The target is a ribosomal protein bS18 alanine N-acetyltransferase from Gallaecimonas: MTFSTASPADLPALQFIESHQDYPWSETQLASCFGEGYRVRLLWQDNLTVGFSICQRVLDESTLFNICVLPACRGLGFGKLLMDDLIVEARAAGDSAIFLEVRASNSEAIGLYRRMGFEEVGRRKGYYPTVSTREDALVMRFSLDKV

The starting design is a nanobody: QVQLQESGGGLVQAGGSLRLSCAASGSLDDLNRFGWYRQAPGKEREFVAGIDWEGRTRYADSVKGRFTISRDNAKNTVYLQMNSLKPEDTAVYYCAVRLIVFGGSRPSGIALKAYWGQGTQVTVSS

Predicted structure:
């Protein structure tokens, strides 16, 4: 398993992996993540891209915007590898915290984030649209202040 | 959409004290994180002190024990009490706030935004 930092040339790989999500980002949304402070990481198994993460740093804080693993590769700990890569880089860069947002119904992702040390710090009622209604978003924080 | 106004800078003798204020106006979220930064001539801007929405603080090593950051949530104002000032504390002091912004065109919809004040000069003479 290896990591690489993506460039705009990697958009087709990002779009392919993202297309398997329930609420996929558009190509335009993915393309917008190569500006100031962004870090897009690809996870490789041999010559195959199996997942990615998208985050942005502002001052001494990072936000995880998207994390995605191919369906055939889920349940193999690759989500944790992508999260570990983010945390290692954030600590090395001197970040004070990492933030993320997650659908309240995504119990699997929330469980992973809690096991890794993220804590809920906010909730936005009705933030995510669904087919017929709206769903809450949880905001979670990983604190790097205490070593 | 957020404006920060610093005040309280000035000239002070070494060993003296100053208190800086940062008044915020505009749309603040509940998860705001304020910070003080400083920039001496010919140097890069550096972190001084930070305070989150729960009142948790952190300090640069160079100011620990001498500076205290605090906040008054009712006034949306953050303070930096600077004691035992040294000539090396001479700089322009900037207030910044980091917000979590909700909404937009992306599926997740959050972003981190930073807003800066104009700065206030602190000069410590020997």
């Amino acid at each position: 398993m290896t990591f690489s930092t993506a460039s705009p040339a990697d958009l087709p790989a990002l779009q392919f992996i993202e297309s398997h999500q329930d609420y996929p980002w558009s190509e335009t949304q993915l393309a917008s993540c190569f500006g100031e402070g962004y870090r897009v990481r690809l996870l490789w198994q041999d010559n195959l891209t199996v997942g990615f993460s998208i985050c942005q740093r502002v001052l001494d804080e990072s936000t995880l915007f998207n994390i995605c693993v191919l369906p055939a590769c889920r349940g193999l700990g690759f989500g944790k590898l992508l999260m570990d890569d983010l945390i290692v880089e954030a600590r090395a860069a001197g970040d004070s915290a990492i933030f993320l947002e997650v659908r309240a119904s995504n119990s699997e992702a929330i469980g992973l984030y809690r096991r890794m040390g993220f804590e809920e710090v906010g909730r936005r009622k009705g933030y995510y649209p669904t087919v017929s209604t709206r769903e809450d978003a949880l905001v979670m924080r990983f604190s790097l202040d205490k070593v | 959409q957020v404006q920060l106004q610093e005040s309280g800078g000035g000239l002070v003798q070494a060993g003296g004290s100053l208190r800086l204020s940062c008044a915020a106006s505009g749309s603040l979220d509940d998860l705001n994180r304020f910070g003080w930064y400083r920039q001496a001539p010919g140097k890069e801007r550096e972190f001084v002190a930070g305070i989150d929405w729960e009142g948790r603080t952190r300090y640069a090593d160079s100011v620990k024990g001498r500076f205290t950051i605090s906040r008054d949530n009712a006034k949306n104002t953050v303070y930096l009490q600077m004691n035992s000032l040294k000539p090396e504390d001479t700089a322009v002091y900037y207030c910044a706030v980091r917000l979590i912004v909700f909404g937009g065109s992306r599926p997740s919809g959050i972003a981190l935004k930073a807003y800066w004040g104009q700065g206030t000069q602190v000069t410590v003479s020997s």

Residues are numbered sequentially along each chain, not by an antibody scheme. All structures and binding effects here are model predictions, and experiments might show otherwise.

The binder's CDR3 stretches from target Trp25 and Gln29 across strand residues Thr63, Phe65 and Phe99. Binder Arg33, Arg58 and Arg98 meet an acidic patch at target Asp60 and Glu61, while Asp52 and Glu54 of CDR2 pair with target Arg141. This design is the first reference, and each variant is built from and compared with the best so far.

The first design combines R33N in CDR1 with L112M and A114F in CDR3, and its predicted grip on the target loosens sharply. Originally, Arg33 pairs with target Glu61, Leu112 lies against target Val58 and Thr63, and Ala114 touches target Leu59. The variant cannot be placed reliably, so lost charge and added bulk are only possible causes.

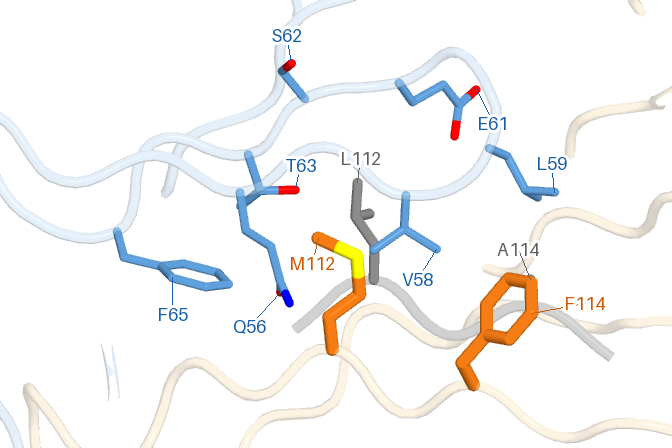
L112M and A114F near target Val58, Leu59 and Thr63, with old side chains gray, new ones orange and target residues blue. Each close-up shows one of several predicted models, with close polar atoms joined by dashes; the text follows the consensus of the predictions, so the two can differ.

R106G, in CDR3, is expected to leave binding about as is. Arg106 rests on target Trp25 and Phe65, whereas glycine only grazes target Gln29. The long side chain appears dispensable.

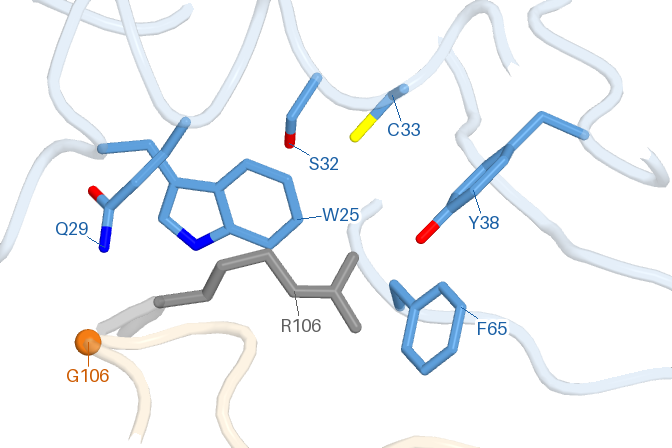
R106G beside target Trp25, Gln29 and Phe65.

Together, R56W and R58Q in CDR2 and P107I in CDR3 render the modelled binder far less sticky. The swaps remove a positive charge near target Arg141, Arg58's salt bridges to target Asp60 and Asp145, and a proline resting on target Trp25. No dependable pose emerges to show which matters.

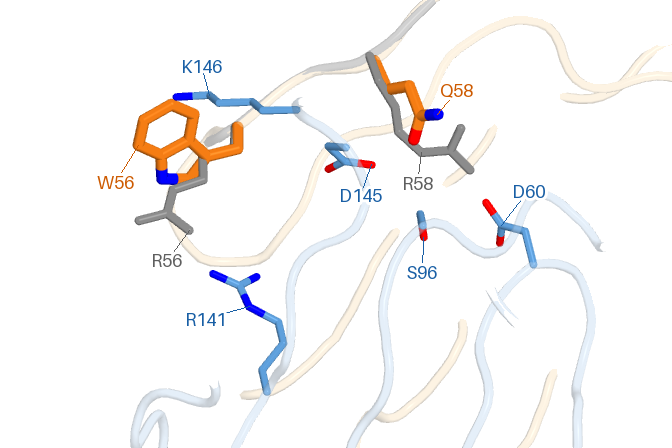
R58Q and R56W laid onto the reference pose, near target Asp60, Arg141 and Asp145.

With L31S, R33F and R106L, the computed grip neither tightens nor loosens appreciably. In CDR1, Ser31 gives up leucine's contact with target Val121 and Val139, and Phe33 loses the salt bridge to target Glu61. Leu106 nestles against target Trp25, Gln29, Cys33 and Phe65, which may compensate.

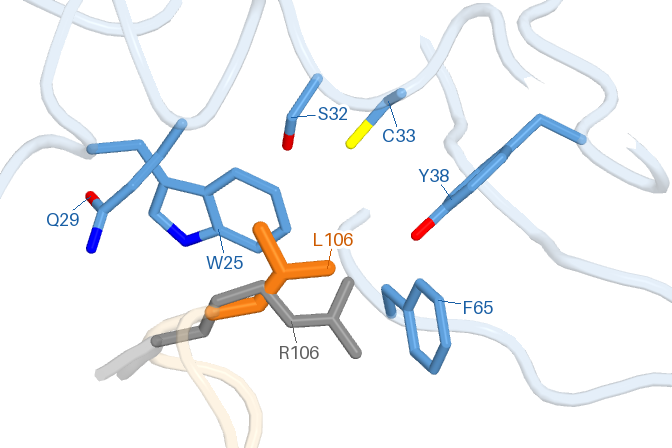
R106L among target Trp25, Gln29, Cys33 and Phe65.

L112R is expected to improve binding. Leucine lies along target Val58 and Glu61 to Thr63. Arginine instead leans on target Phe65, forms a salt bridge with target Glu101 and makes a backbone hydrogen bond to target Gln56. Its long, charged side chain plausibly suits this mix of aromatic and acidic surface, although the pose also shifts and binder Phe102 leaves the target. This design becomes the reference.

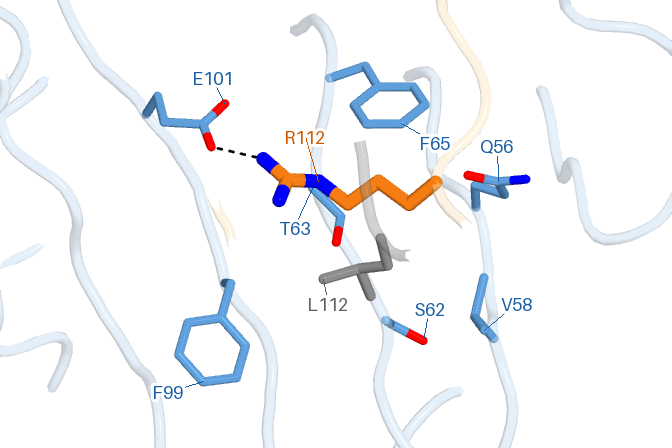
L112R with target Gln56, Phe65 and Glu101.

The CDR3 swaps I100H, F102T and A111R leave the binder about as sticky in the model. His100 keeps isoleucine's contacts with target Phe99 and Val139 and adds a hydrogen bond to target Glu101. Arg111 loses alanine's packing and backbone hydrogen bond with target Tyr38, perhaps cancelling that gain. Position 102 stays disengaged.

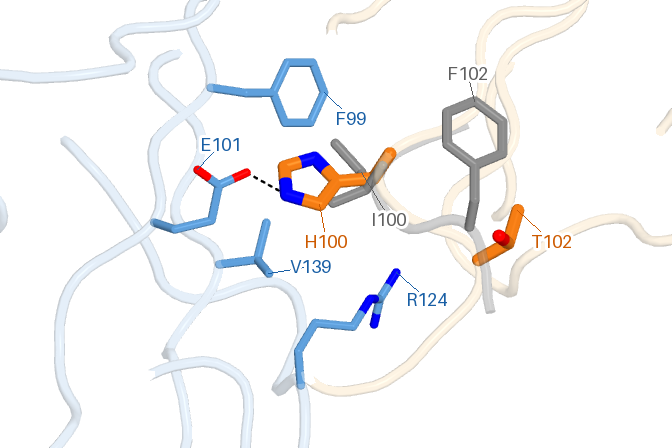
I100H and F102T near target Phe99, Glu101 and Val139.

The predicted grip of the R106K, R112S variant loosens. Lys106 settles against target Gln29, but Ser112 only skims the strands and loses the bonds to target Gln56 and Glu101. The short serine is the likelier cause, though it is not tested alone.

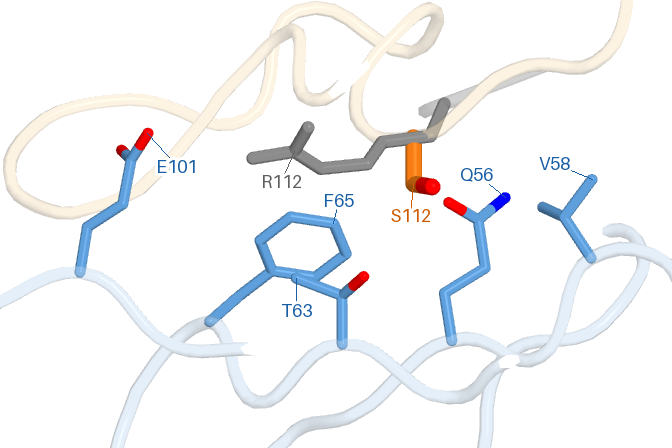
R112S facing target Gln56, Phe65 and Glu101.

Combining D29Y, S108N and R112L is expected to weaken binding. Tyr29 in CDR1 finds no lasting partner, while Asn108 in CDR3 hydrogen-bonds to target Trp25 and the backbone of target Phe65. The pose shifts and Leu112 resumes its original contacts, without the salt bridge to target Glu101. Undoing the earlier gain could explain the decline.

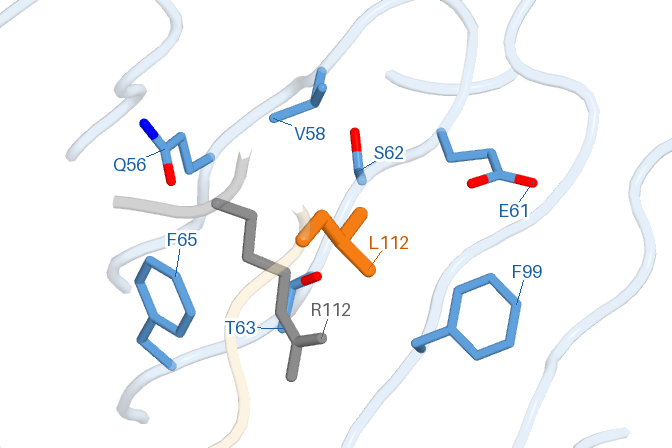
R112L against target Val58, Glu61 and Thr63.

F102T alone renders the modelled binder no more or less sticky. Neither residue holds a stable contact with the target, so the aromatic ring seems to contribute little in this pose.

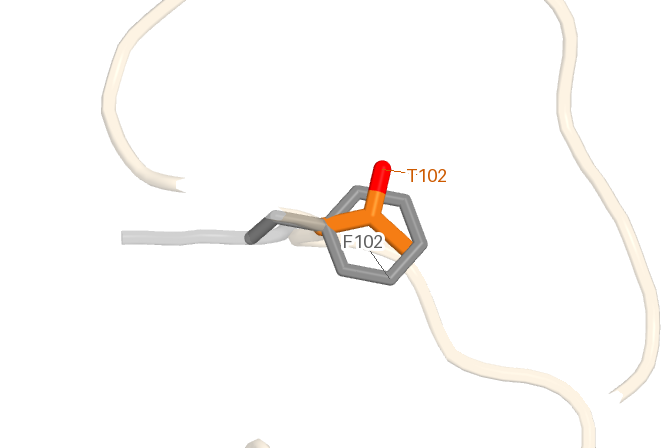
F102T, with no target residue close enough to draw.

When V101P accompanies F102T, the computed grip tightens. Val101 rests against target Arg124; now Pro101 makes a backbone hydrogen bond to that residue and Thr102 lies against it. Since F102T alone is neutral, the proline probably makes the difference, perhaps by stiffening CDR3 in a suitable shape. Both swaps enter the reference.

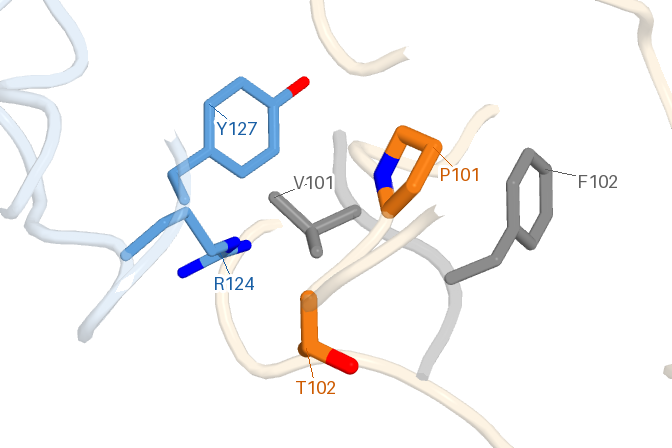
V101P and F102T beside target Arg124 and Tyr127.

T102F, P107L and R112L together are expected to leave binding roughly unchanged. Phe102 spreads along target Arg124 to Tyr127, and Leu107 touches target Tyr127 as proline does. Leu112 keeps the backbone bond to target Gln56 but cannot pair with target Glu101, and Pro101's hydrogen bond disappears. Broader packing may offset these losses, so Arg112 is not essential in every setting.

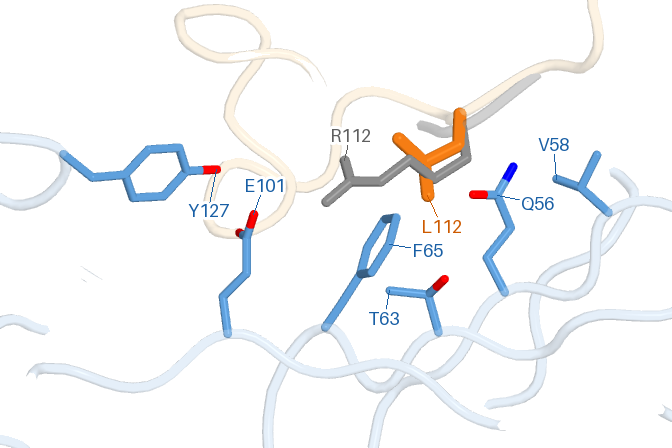
R112L near target Gln56, Thr63 and Phe65.

P101E, R106D and R112V render the binder much less sticky in the prediction. Glu101 of the binder loses proline's bond to target Arg124, Asp106 is as disengaged as the arginine it replaces, and Val112 packs on the strands without a salt bridge. The pose shifts, separating binder Asp30 from target Arg124. No single swap can be blamed.

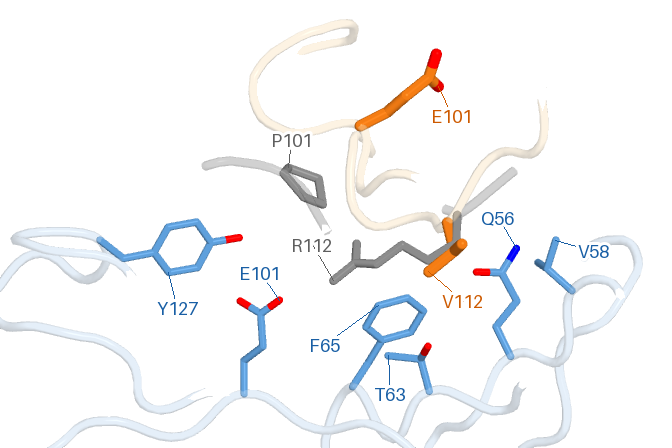
R112V and P101E near target Phe65, Glu101 and Tyr127.

The predicted grip of the D30F variant loosens greatly. In the reference, Asp30 of CDR1 forms a salt bridge with target Arg124, whereas the uncharged phenylalanine finds no firm contact. Binder Leu31 also leaves that arginine, and Ala111 leaves target Tyr38. This lone swap suggests that the charge pair helps seat the wider interface.

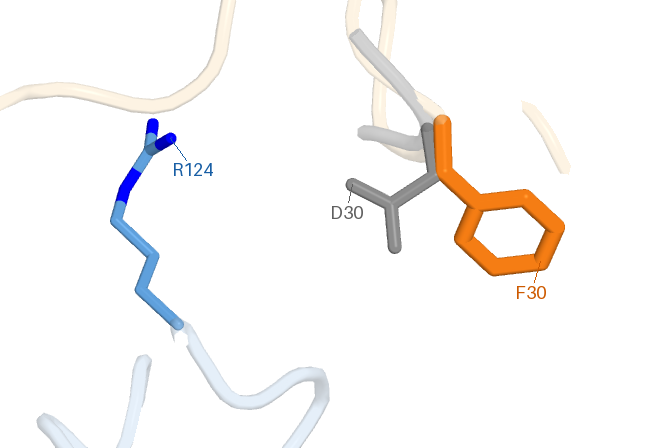
D30F beside target Arg124.

R56S, P107S and G109Y together are expected to improve binding. Gly109 offers only a backbone hydrogen bond to target Tyr38. Tyr109 fits among target Trp25, Cys33, Tyr38 and Phe65 and hydrogen-bonds to target Ser32, a good match for a ring with a polar tip. Ser56 removes a likely repulsion from target Arg141, while Ser107 gives up contact with target Tyr127. The tyrosine looks important, but the swaps are not separated, and all three join the reference.

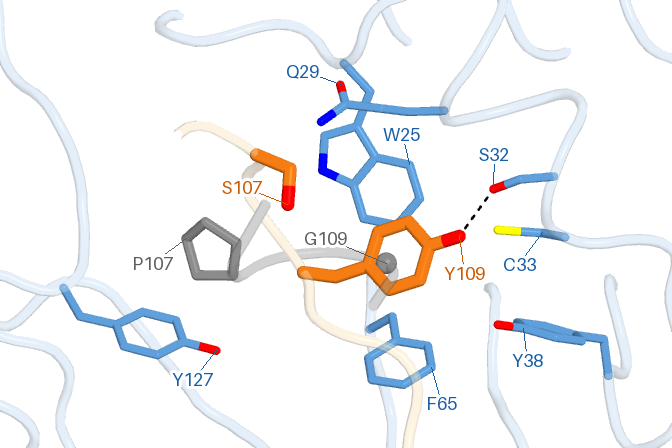
G109Y and P107S with target Trp25, Ser32, Tyr38 and Phe65.

D29G with R98L renders the modelled binder far less sticky. Asp29 pairs with target Arg124 in this reference, and with glycine there, both that bridge and Asp30's are lost. Leu98 in CDR3 still touches target Leu59 and Glu61 but cannot replace arginine's salt bridges to target Asp60 and Glu61. Losses at either site could be responsible.

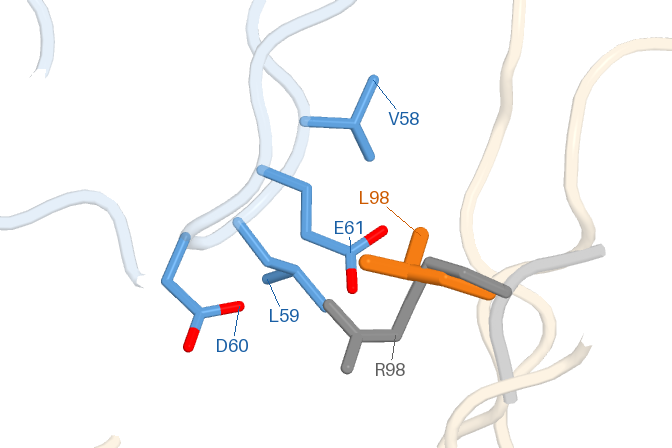
R98L against target Leu59, Asp60 and Glu61.

With I100L and Y109D, the computed grip loosens markedly. Leu100 loses isoleucine's contact with target Phe99 and its backbone bond to target Arg124. Asp109 makes none of tyrosine's contacts, plausibly because a small charged group suits that aromatic pocket poorly. The CDR1 salt bridges to target Arg124 vanish too, so the damage extends beyond the swapped positions.

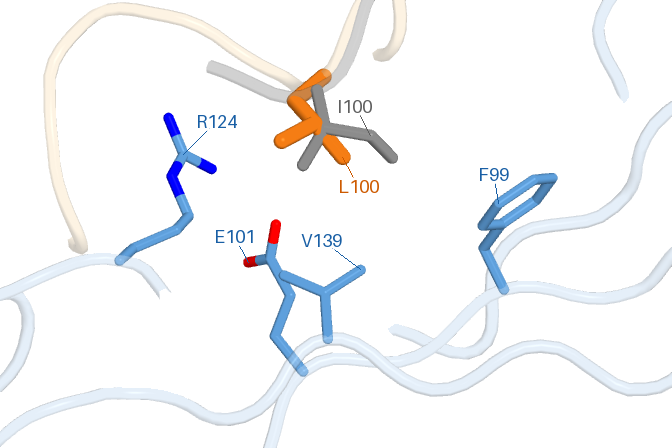
I100L near target Phe99, Arg124 and Val139.

The best design overall carries R56S, V101P, F102T, P107S, G109Y and L112R. It has a confidently modelled interface and is predicted to bind far better than the start.

Its sequence is: QVQLQESGGGLVQAGGSLRLSCAASGSLDDLNRFGWYRQAPGKEREFVAGIDWEGSTRYADSVKGRFTISRDNAKNTVYLQMNSLKPEDTAVYYCAVRLIPTGGSRSSYIARKAYWGQGTQVTVSS

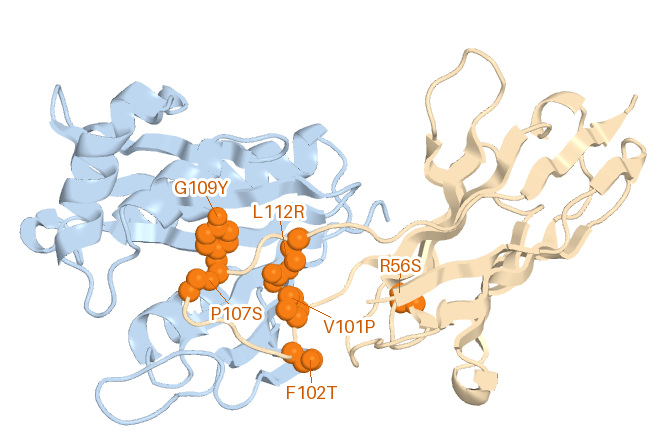
The final complex, with the target pale blue, the binder pale orange and side chains that differ from the start as orange spheres.

For this target, the predictions favor matched charges around a well-packed CDR3. Target Arg124 calls for an acidic side chain at binder position 30, supported by Asp29 and the backbone of Pro101. Binder Arg98 and Arg58 complement the patch at target Asp60 and Glu61, while binder Asp52 and Glu54 meet target Arg141, with a small neutral residue at position 56. These pairings persist in the best design, though they are not tested individually.

Within CDR3, the models favor tyrosine at 109 for the pocket around target Trp25, Tyr38 and Phe65, arginine at 112 to reach target Glu101, and a residue at 100 that stays against target Phe99, as isoleucine does. Binder positions 102 and 106 are more forgiving. The clearest thing to avoid is trading Asp30 for a bulky nonpolar residue. Combined swaps also caution against an acid at 109, a short side chain at 112, and stripping charge from positions 29 and 98 together.